Researcher: The target is a cytoplasmic protein from Listeria weihenstephanensis, possibly a single domain of it: MKMIDDYCIGNKLLLATSKRCGCFHCLQIFDPREITMWLDAEDTAICPFCSIDAVLPELDELPISVDFLTELHQEWFE

The starting design is an 89-residue minibinder: SAEEAARFARRQRARLEFFRENPELGRGYLERNPDRFERFAARVEAAGYSLEEVRAAGDRGDFTPFSDSDQIRFASNHYFLLRLHELLQ

The predicted pose of the binder on its target:
């Protein structure tokens, strides 16, 4: 079983193979090719809209929707 | 768990390094999220920990004194915001 950290930390390779991703800090859903900044020590994506490392790749086991991202936002930031 | 605590400690250090190199992005983050420092502080204190304990844990890089994943997450995030405020003063 993987925790959400497994998808938003060290996720450079997962994002390279995904067509969509979402940030659970600012709730934007976007193309991973828009990512230009990374926490170098962990190969972890930084959201190009809000600068927070809360980016999740869309996967079969991790479908990305505004509702899903909103639930994570509340859990992590509120 | 010790593994989770270490993961969060490394993550907060990496974030602080990023905002040290990109201070305008850190200021923007704080401006867009004015209540977050107090919210994380309140959650830490509601769990029964002092903010001094959180500062000390973060300075050591060791959040294992906090009993579960939620407590580790809020403590480490509070530590990040404390240090981000100091970085950008």
């Amino acid at each position: 079983m993987k925790m959400i950290d497994d998808y938003c930390i060290g996720n450079k390779l997962l994002l390279a193979t995904s067509k969509r991703c979402g940030c659970f800090h600012c709730l934007q859903i976007f193309d991973p090719r828009e990512i230009t900044m990374w926490l170098d020590a962990e190969d972890t994506a930084i959201c190009p809209f809000c600068s927070i490392d809360a980016v999740l790749p869309e996967l079969d086991e991790l479908p990305i929707s505004v509702d899903f991202l909103t639930e994570l936002h509340q859990e992590w930031f509120e | 768990s010790a593994e989770e605590a270490a993961r969060f400690a490394r993550r907060q250090r990496a974030r602080l390094e990023f905002f040290r190199e990109n201070p305008e992005l850190g200021r923007g983050y704080l401006e867009r999220n004015p209540d977050r420092f107090e919210r994380f502080a309140a959650r830490v204190e509601a769990a029964g920990y002092s903010l001094e304990e959180v500062r000390a844990a973060g300075d050591r890089g060791d959040f294992t004194p906090f009993s579960d994943s939620d407590q580790i997450r809020f403590a480490s995030n509070h530590y990040f915001l404390l240090r981000l405020h100091e970085l950008l003063q």

How does it sit?

Modeller: Every structure and verdict here comes from computation, not experiment. The binder's first helix lays Arg11 and Arg15 against the target's Asp53, and Phe18 against its Met37, Leu39 and Ile46. The second helix meets the target's His25, Cys50 and Ile52, while the third and fifth reach its C-terminal end, Glu75 to Glu78.

Researcher: The first trial puts tyrosine in place of Phe18, on that hydrophobic patch, and tryptophan in place of Tyr29, which rests on the target's His25 and Ile52.

Modeller: The pair is predicted to be strongly deleterious, leaving no reliable pose. A hydroxyl among nonpolar groups or an oversized ring could be responsible, but the two cannot be separated.

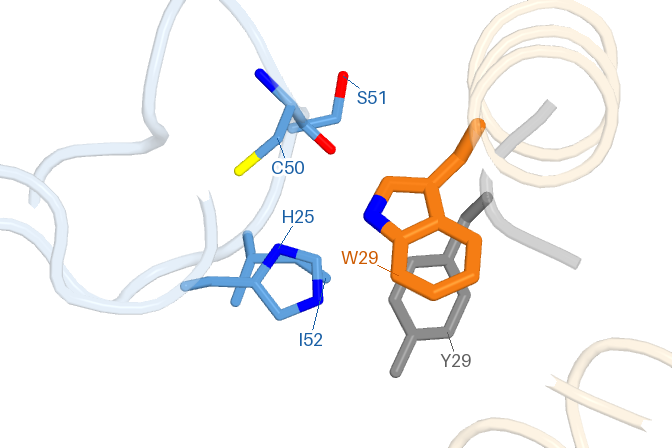
Tryptophan in place of binder Tyr29, near target His25, Cys50, Ser51 and Ile52; close-ups show old side chains gray, new ones orange and target residues blue. Dashes in these pictures mark polar contacts in a single prediction; the text follows the consensus of the predictions, so the two can differ.

Researcher: What about glutamate in place of Thr64, a binder loop residue without steady target contact?

Modeller: That is predicted to be deleterious. Glu64 makes no steady contact either, though several contacts shift elsewhere. Added negative charge may suit this acidic target poorly.

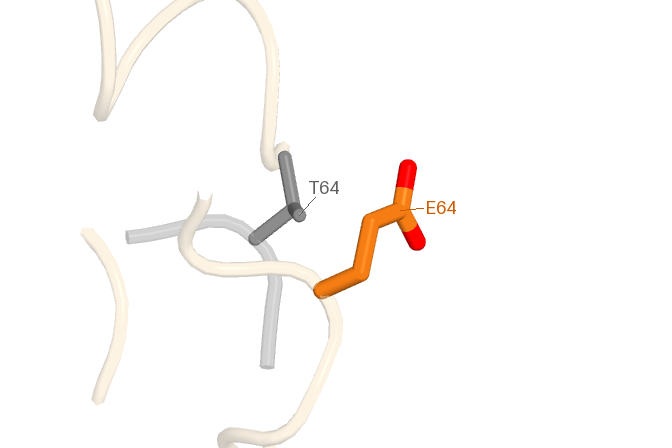
Glutamate in place of binder Thr64, with the old binder overlaid on the new pose and no target residue close enough to draw.

Researcher: And glutamine in place of Asn77, which grazes the target's Trp76 from the fifth helix?

Modeller: The prediction is neutral, so the baseline stays. The longer amide brushes the target's Trp76 and Phe77, apparently too lightly to matter here.

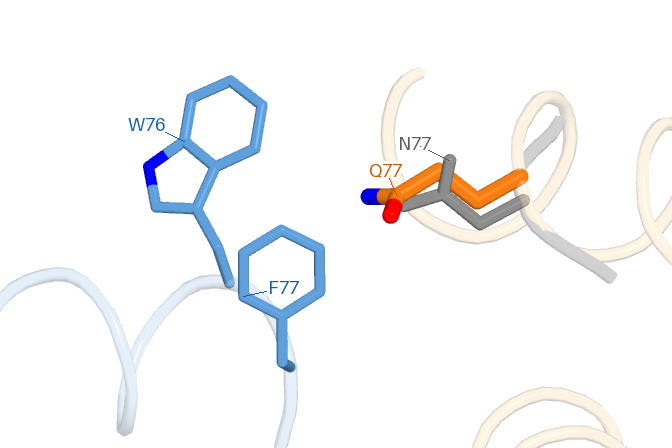
Glutamine in place of binder Asn77, beside target Trp76 and Phe77.

Researcher: Next come phenylalanine in place of Arg32 and glutamine in place of Arg73. Arg32 hydrogen-bonds to the target's Cys50 backbone; Arg73 forms a salt bridge with its Glu75 and lies against Trp76.

Modeller: Together they are predicted to be strongly deleterious, and no dependable pose emerges. Phenylalanine cannot donate that hydrogen bond, nor glutamine form a salt bridge, so either loss might matter.

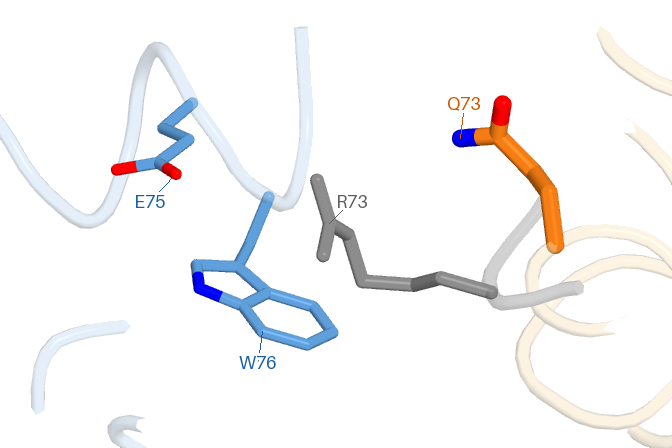
Glutamine in place of binder Arg73, beside target Glu75 and Trp76.

Researcher: How about lysine in place of Arg15, which is salt-bridged to the target's Asp53?

Modeller: It is predicted to be deleterious, although Lys15 keeps the bridge. Arginine's broad guanidinium group may hold the carboxylate better than a single amine does.

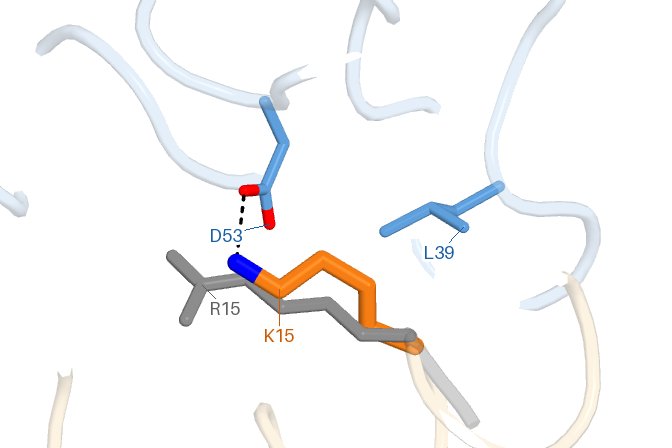
Lysine in place of binder Arg15, near target Leu39 and Asp53.

Researcher: Take tyrosine in place of Arg32 with lysine in place of Arg73, the residues contacting the target's Cys50 backbone and its Glu75 and Trp76.

Modeller: A strongly deleterious result is predicted, again without a trustworthy pose. Keeping the charge at 73 is not enough. Both pairs put a ring at 32, which makes it a suspect, but both also remove Arg73.

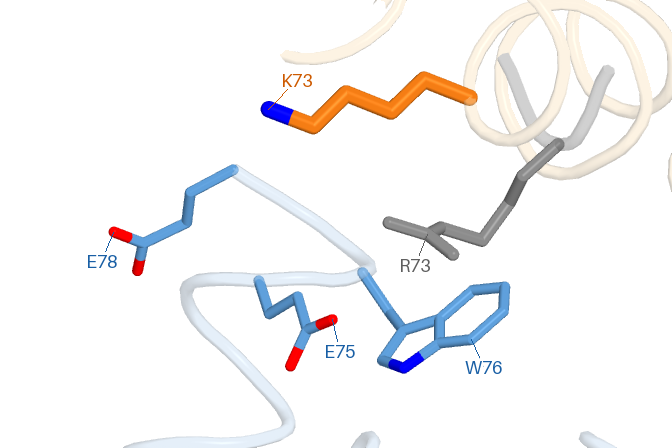
Lysine in place of binder Arg73, near target Glu75, Trp76 and Glu78.

Researcher: What of leucine in place of Glu4, which touches the target's Met3 from the first helix?

Modeller: This is predicted to be beneficial, and Leu4 joins the baseline. It only skims the target's Asp5, so the gain may come from removing a negative charge near that aspartate rather than from packing.

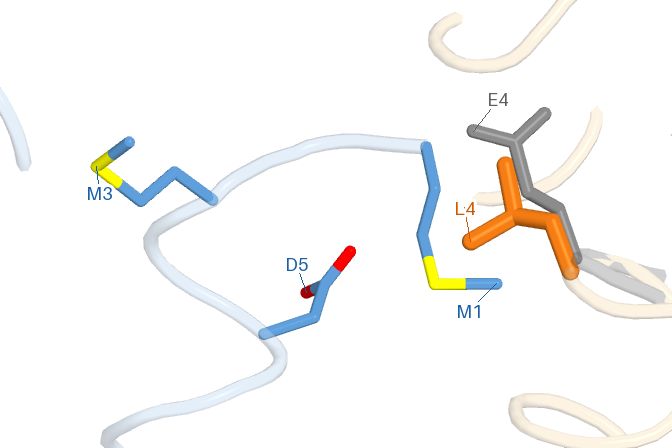
Leucine in place of binder Glu4, near target Met1, Met3 and Asp5.

Researcher: Now methionine in place of Phe40, which rests on the target's Phe77 from the third helix.

Modeller: Deleterious, the prediction says. Met40 makes only glancing contact with the target's Trp76, Phe77 and Glu78. A flexible chain probably offers less packing surface than a flat ring.

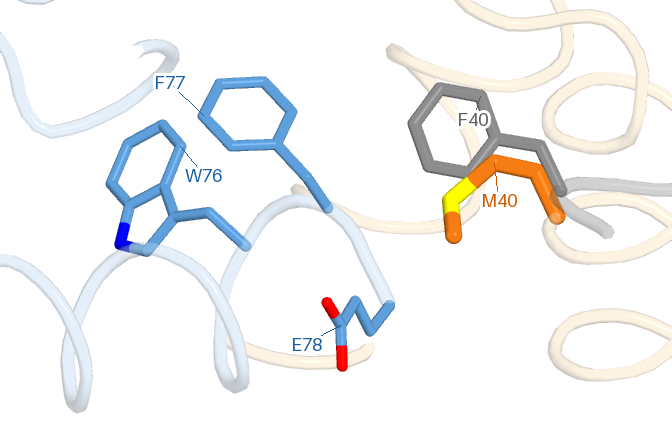
Methionine in place of binder Phe40, beside target Trp76, Phe77 and Glu78.

Researcher: And glutamate in place of Thr64 with phenylalanine in place of His78? Neither binder residue steadily touches the target.

Modeller: The combination is predicted to be deleterious. Neither replacement gains a steady contact, so the interface offers little explanation.

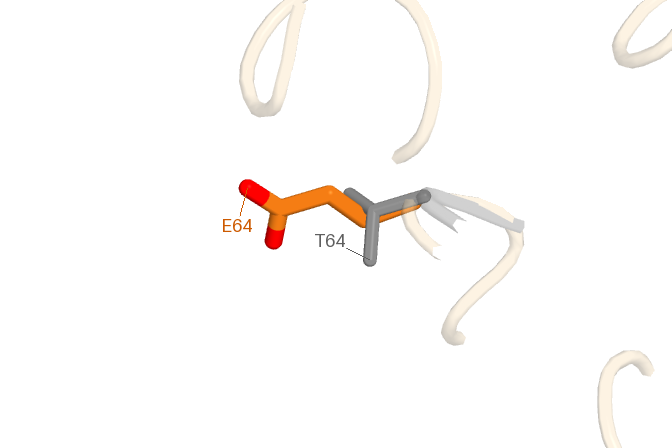
Glutamate in place of binder Thr64, with no target residue near enough to show.

Researcher: Consider lysine in place of Phe8, which now lies against the target's Asp5.

Modeller: It is predicted to be beneficial, and the baseline takes Lys8 alongside Leu4. The lysine just brushes the target's Asp5 and Trp76, but the pose shifts, bringing binder Arg15 and Phe19 onto the target's Ile52 and binder Leu25 onto its Met37. A positive charge plausibly suits the nearby aspartate, and the repositioning may also help.

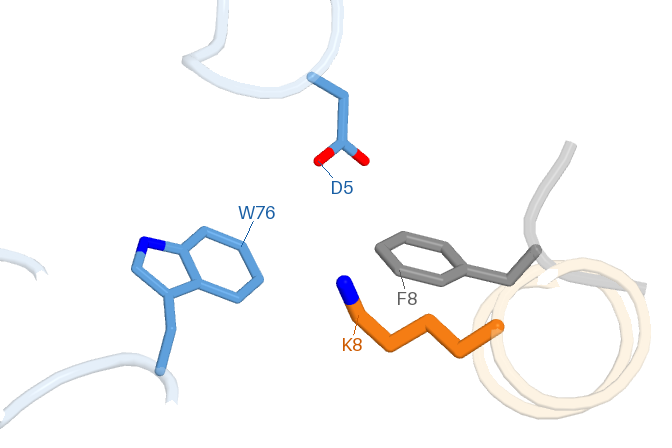
Lysine in place of binder Phe8, beside target Asp5 and Trp76.

Researcher: In this pose, binder Asn77 hydrogen-bonds to the target's Trp76 backbone and touches its Phe77. What does glutamine in place of Asn77 do here?

Modeller: Here it is predicted to be deleterious. Gln77 only grazes those residues, and binder Arg15 and Phe19 leave the target's Ile52. The extra methylene may spoil the hydrogen bond's geometry.

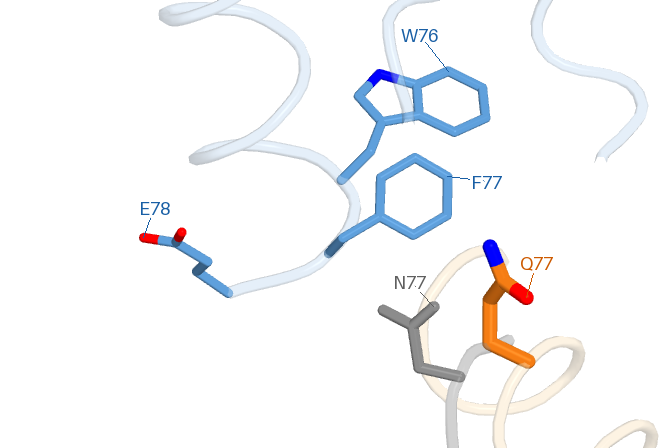
Glutamine in place of binder Asn77, near target Trp76, Phe77 and Glu78.

Researcher: What about methionine in place of Arg36, which hydrogen-bonds to the target's Phe77 backbone and pairs with its Glu78?

Modeller: The predicted effect is strongly deleterious. Met36 settles against the target's His25, and binder Arg39 also loses its bridge to Glu78. An uncharged side chain seems unable to anchor this acidic end.

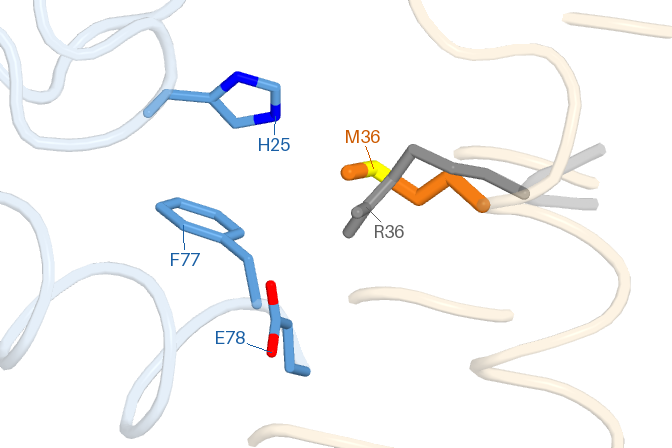
Methionine in place of binder Arg36, near target His25, Phe77 and Glu78.

Researcher: And leucine in place of Phe19, which covers the target's Ser51 and Ile52?

Modeller: That substitution is predicted to be strongly deleterious, with no convincing pose. Hydrophobicity alone appears insufficient; the ring's size and shape probably matter.

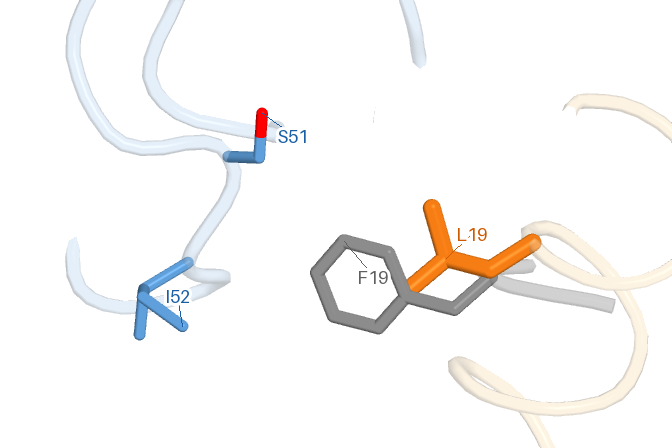
Leucine in place of binder Phe19, beside target Ser51 and Ile52.

Researcher: Take arginine in place of Glu21, a first-helix residue lacking steady target contact, with glutamine in place of Asn77, which meets the target's Trp76 backbone and Phe77.

Modeller: The pair is predicted to be beneficial, and both enter the baseline. Gln77 rests on the target's Phe77 without the hydrogen bond, and Arg21 has no steady partner. Since Gln77 alone set this same baseline back, Arg21 seems to contribute, by itself or in combination, perhaps through long-range attraction to the acidic target.

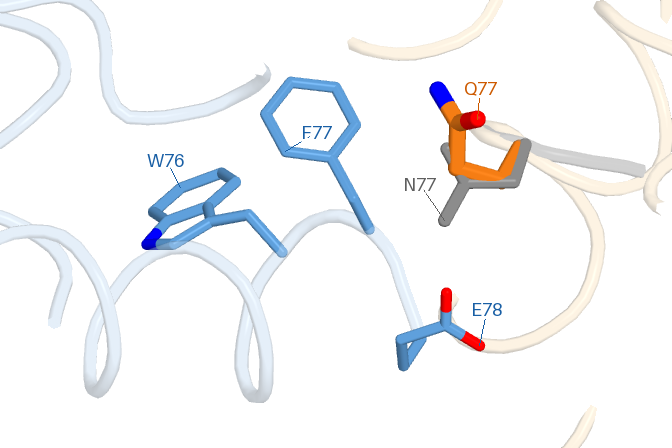
Glutamine in place of binder Asn77, shown with target Trp76, Phe77 and Glu78.

Researcher: On this baseline, what does glutamate in place of Thr64 do, with that loop residue still making no steady contact?

Modeller: It is predicted to be strongly deleterious. Glu64 stays clear of the target, yet binder Arg43 loses its bridge to the target's Glu78 and binder Phe80 leaves its Ile52. The effect looks indirect, through charge or loop shape.

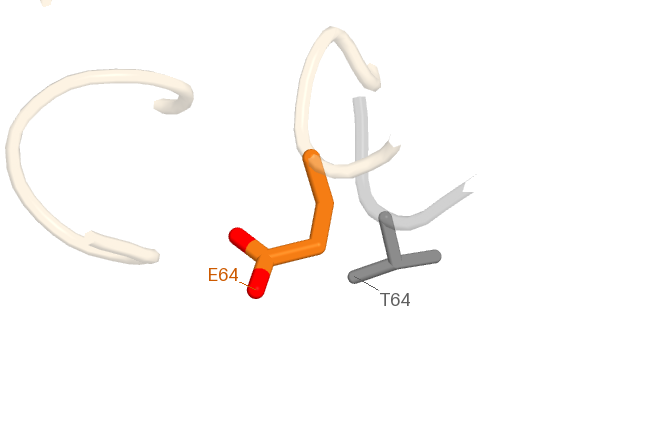
Glutamate in place of binder Thr64, with the old binder superposed on the new pose and no target residue within drawing range.

Researcher: And methionine in place of Arg36 here, where the arginine still holds the target's Phe77 backbone and Glu78?

Modeller: Once more, a strongly deleterious outcome is predicted. Met36 touches the target's Phe77, but binder Arg39 loses its Glu78 bridge and binder Phe19 leaves the target's Ser51 and Ile52. Arg36 likely steadies contacts beyond its own.

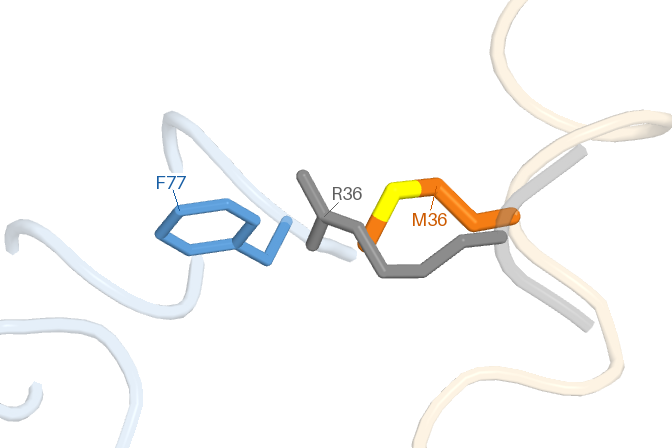
Methionine in place of binder Arg36, beside target Phe77, with the old binder overlaid on the new pose.

Researcher: How about arginine in place of Leu51, in the binder's fourth helix, with no steady target contact?

Modeller: This is predicted to be strongly deleterious. Arg51 finds no partner, and binder Arg43 loses its bridge to the target's Glu78. The leucine may support the binder's own fold; added positive charge is not automatically helpful.

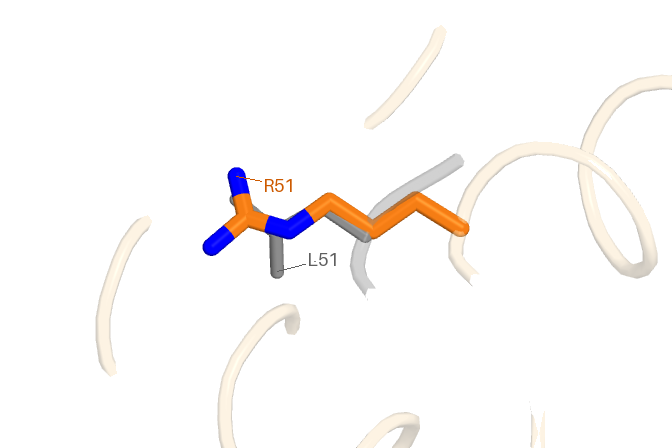
Arginine in place of binder Leu51, with no target residue close enough to draw.

Researcher: Now methionine in place of Phe40, currently against the target's Glu78, together with glutamate in place of Thr64, which has no steady contact.

Modeller: They are predicted to be strongly deleterious. Met40 lies on the target's Phe77, and Glu64 still has no partner. Binder Tyr29 and Arg32 lose their hydrogen bonds to the target's His25 and Cys50. Each substitution was unfavorable alone, so both may contribute.

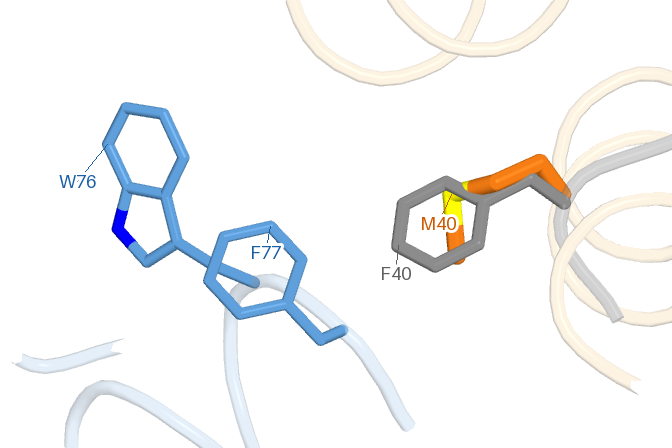
Methionine in place of binder Phe40, near target Trp76 and Phe77, with the old binder superposed on the new pose.

Researcher: Which design comes out best?

Modeller: The one carrying Leu4, Lys8, Arg21 and Gln77, predicted to be far better than the start, with a confidently modelled interface: SAELAARKARRQRARLEFFRRNPELGRGYLERNPDRFERFAARVEAAGYSLEEVRAAGDRGDFTPFSDSDQIRFASQHYFLLRLHELLQ

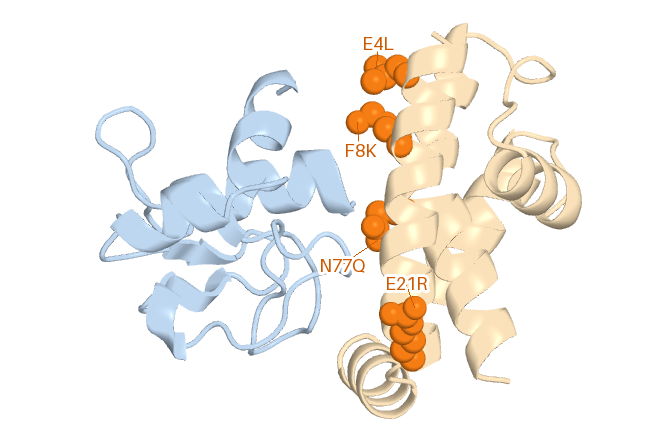
The final complex, with the target pale blue, the binder pale orange and the side chains that differ from the start as orange spheres.

Researcher: So what does this target want from a binder?

Modeller: The predictions favor arginines for its acidic groups: binder Arg11 against the target's Asp5 and Asp53, Arg15 against Asp53, and Arg36, Arg39 and Arg43 around Glu78. They also favor aromatic rings: binder Phe18 on the target's Met37, Leu39 and Ile46, Phe19 on Ser51 and Ile52, Tyr29 on His25 and Ile52, and Phe40 against Glu78. Binder Leu25 and Phe80 add packing on the target's Met37 and Ile52, and binder Arg32 hydrogen-bonds to its Cys50 backbone. Support from single substitutions is clearest for binder positions 15, 19, 36 and 40; the rest relies on paired changes or modelled contacts.

At the binder's edges, the predictions favor leucine at 4, lysine at 8, and arginine at 21 together with glutamine at 77. They argue against glutamate at 64, arginine at 51, lysine at 15, methionine at 36, and giving up the rings at 19 and 40.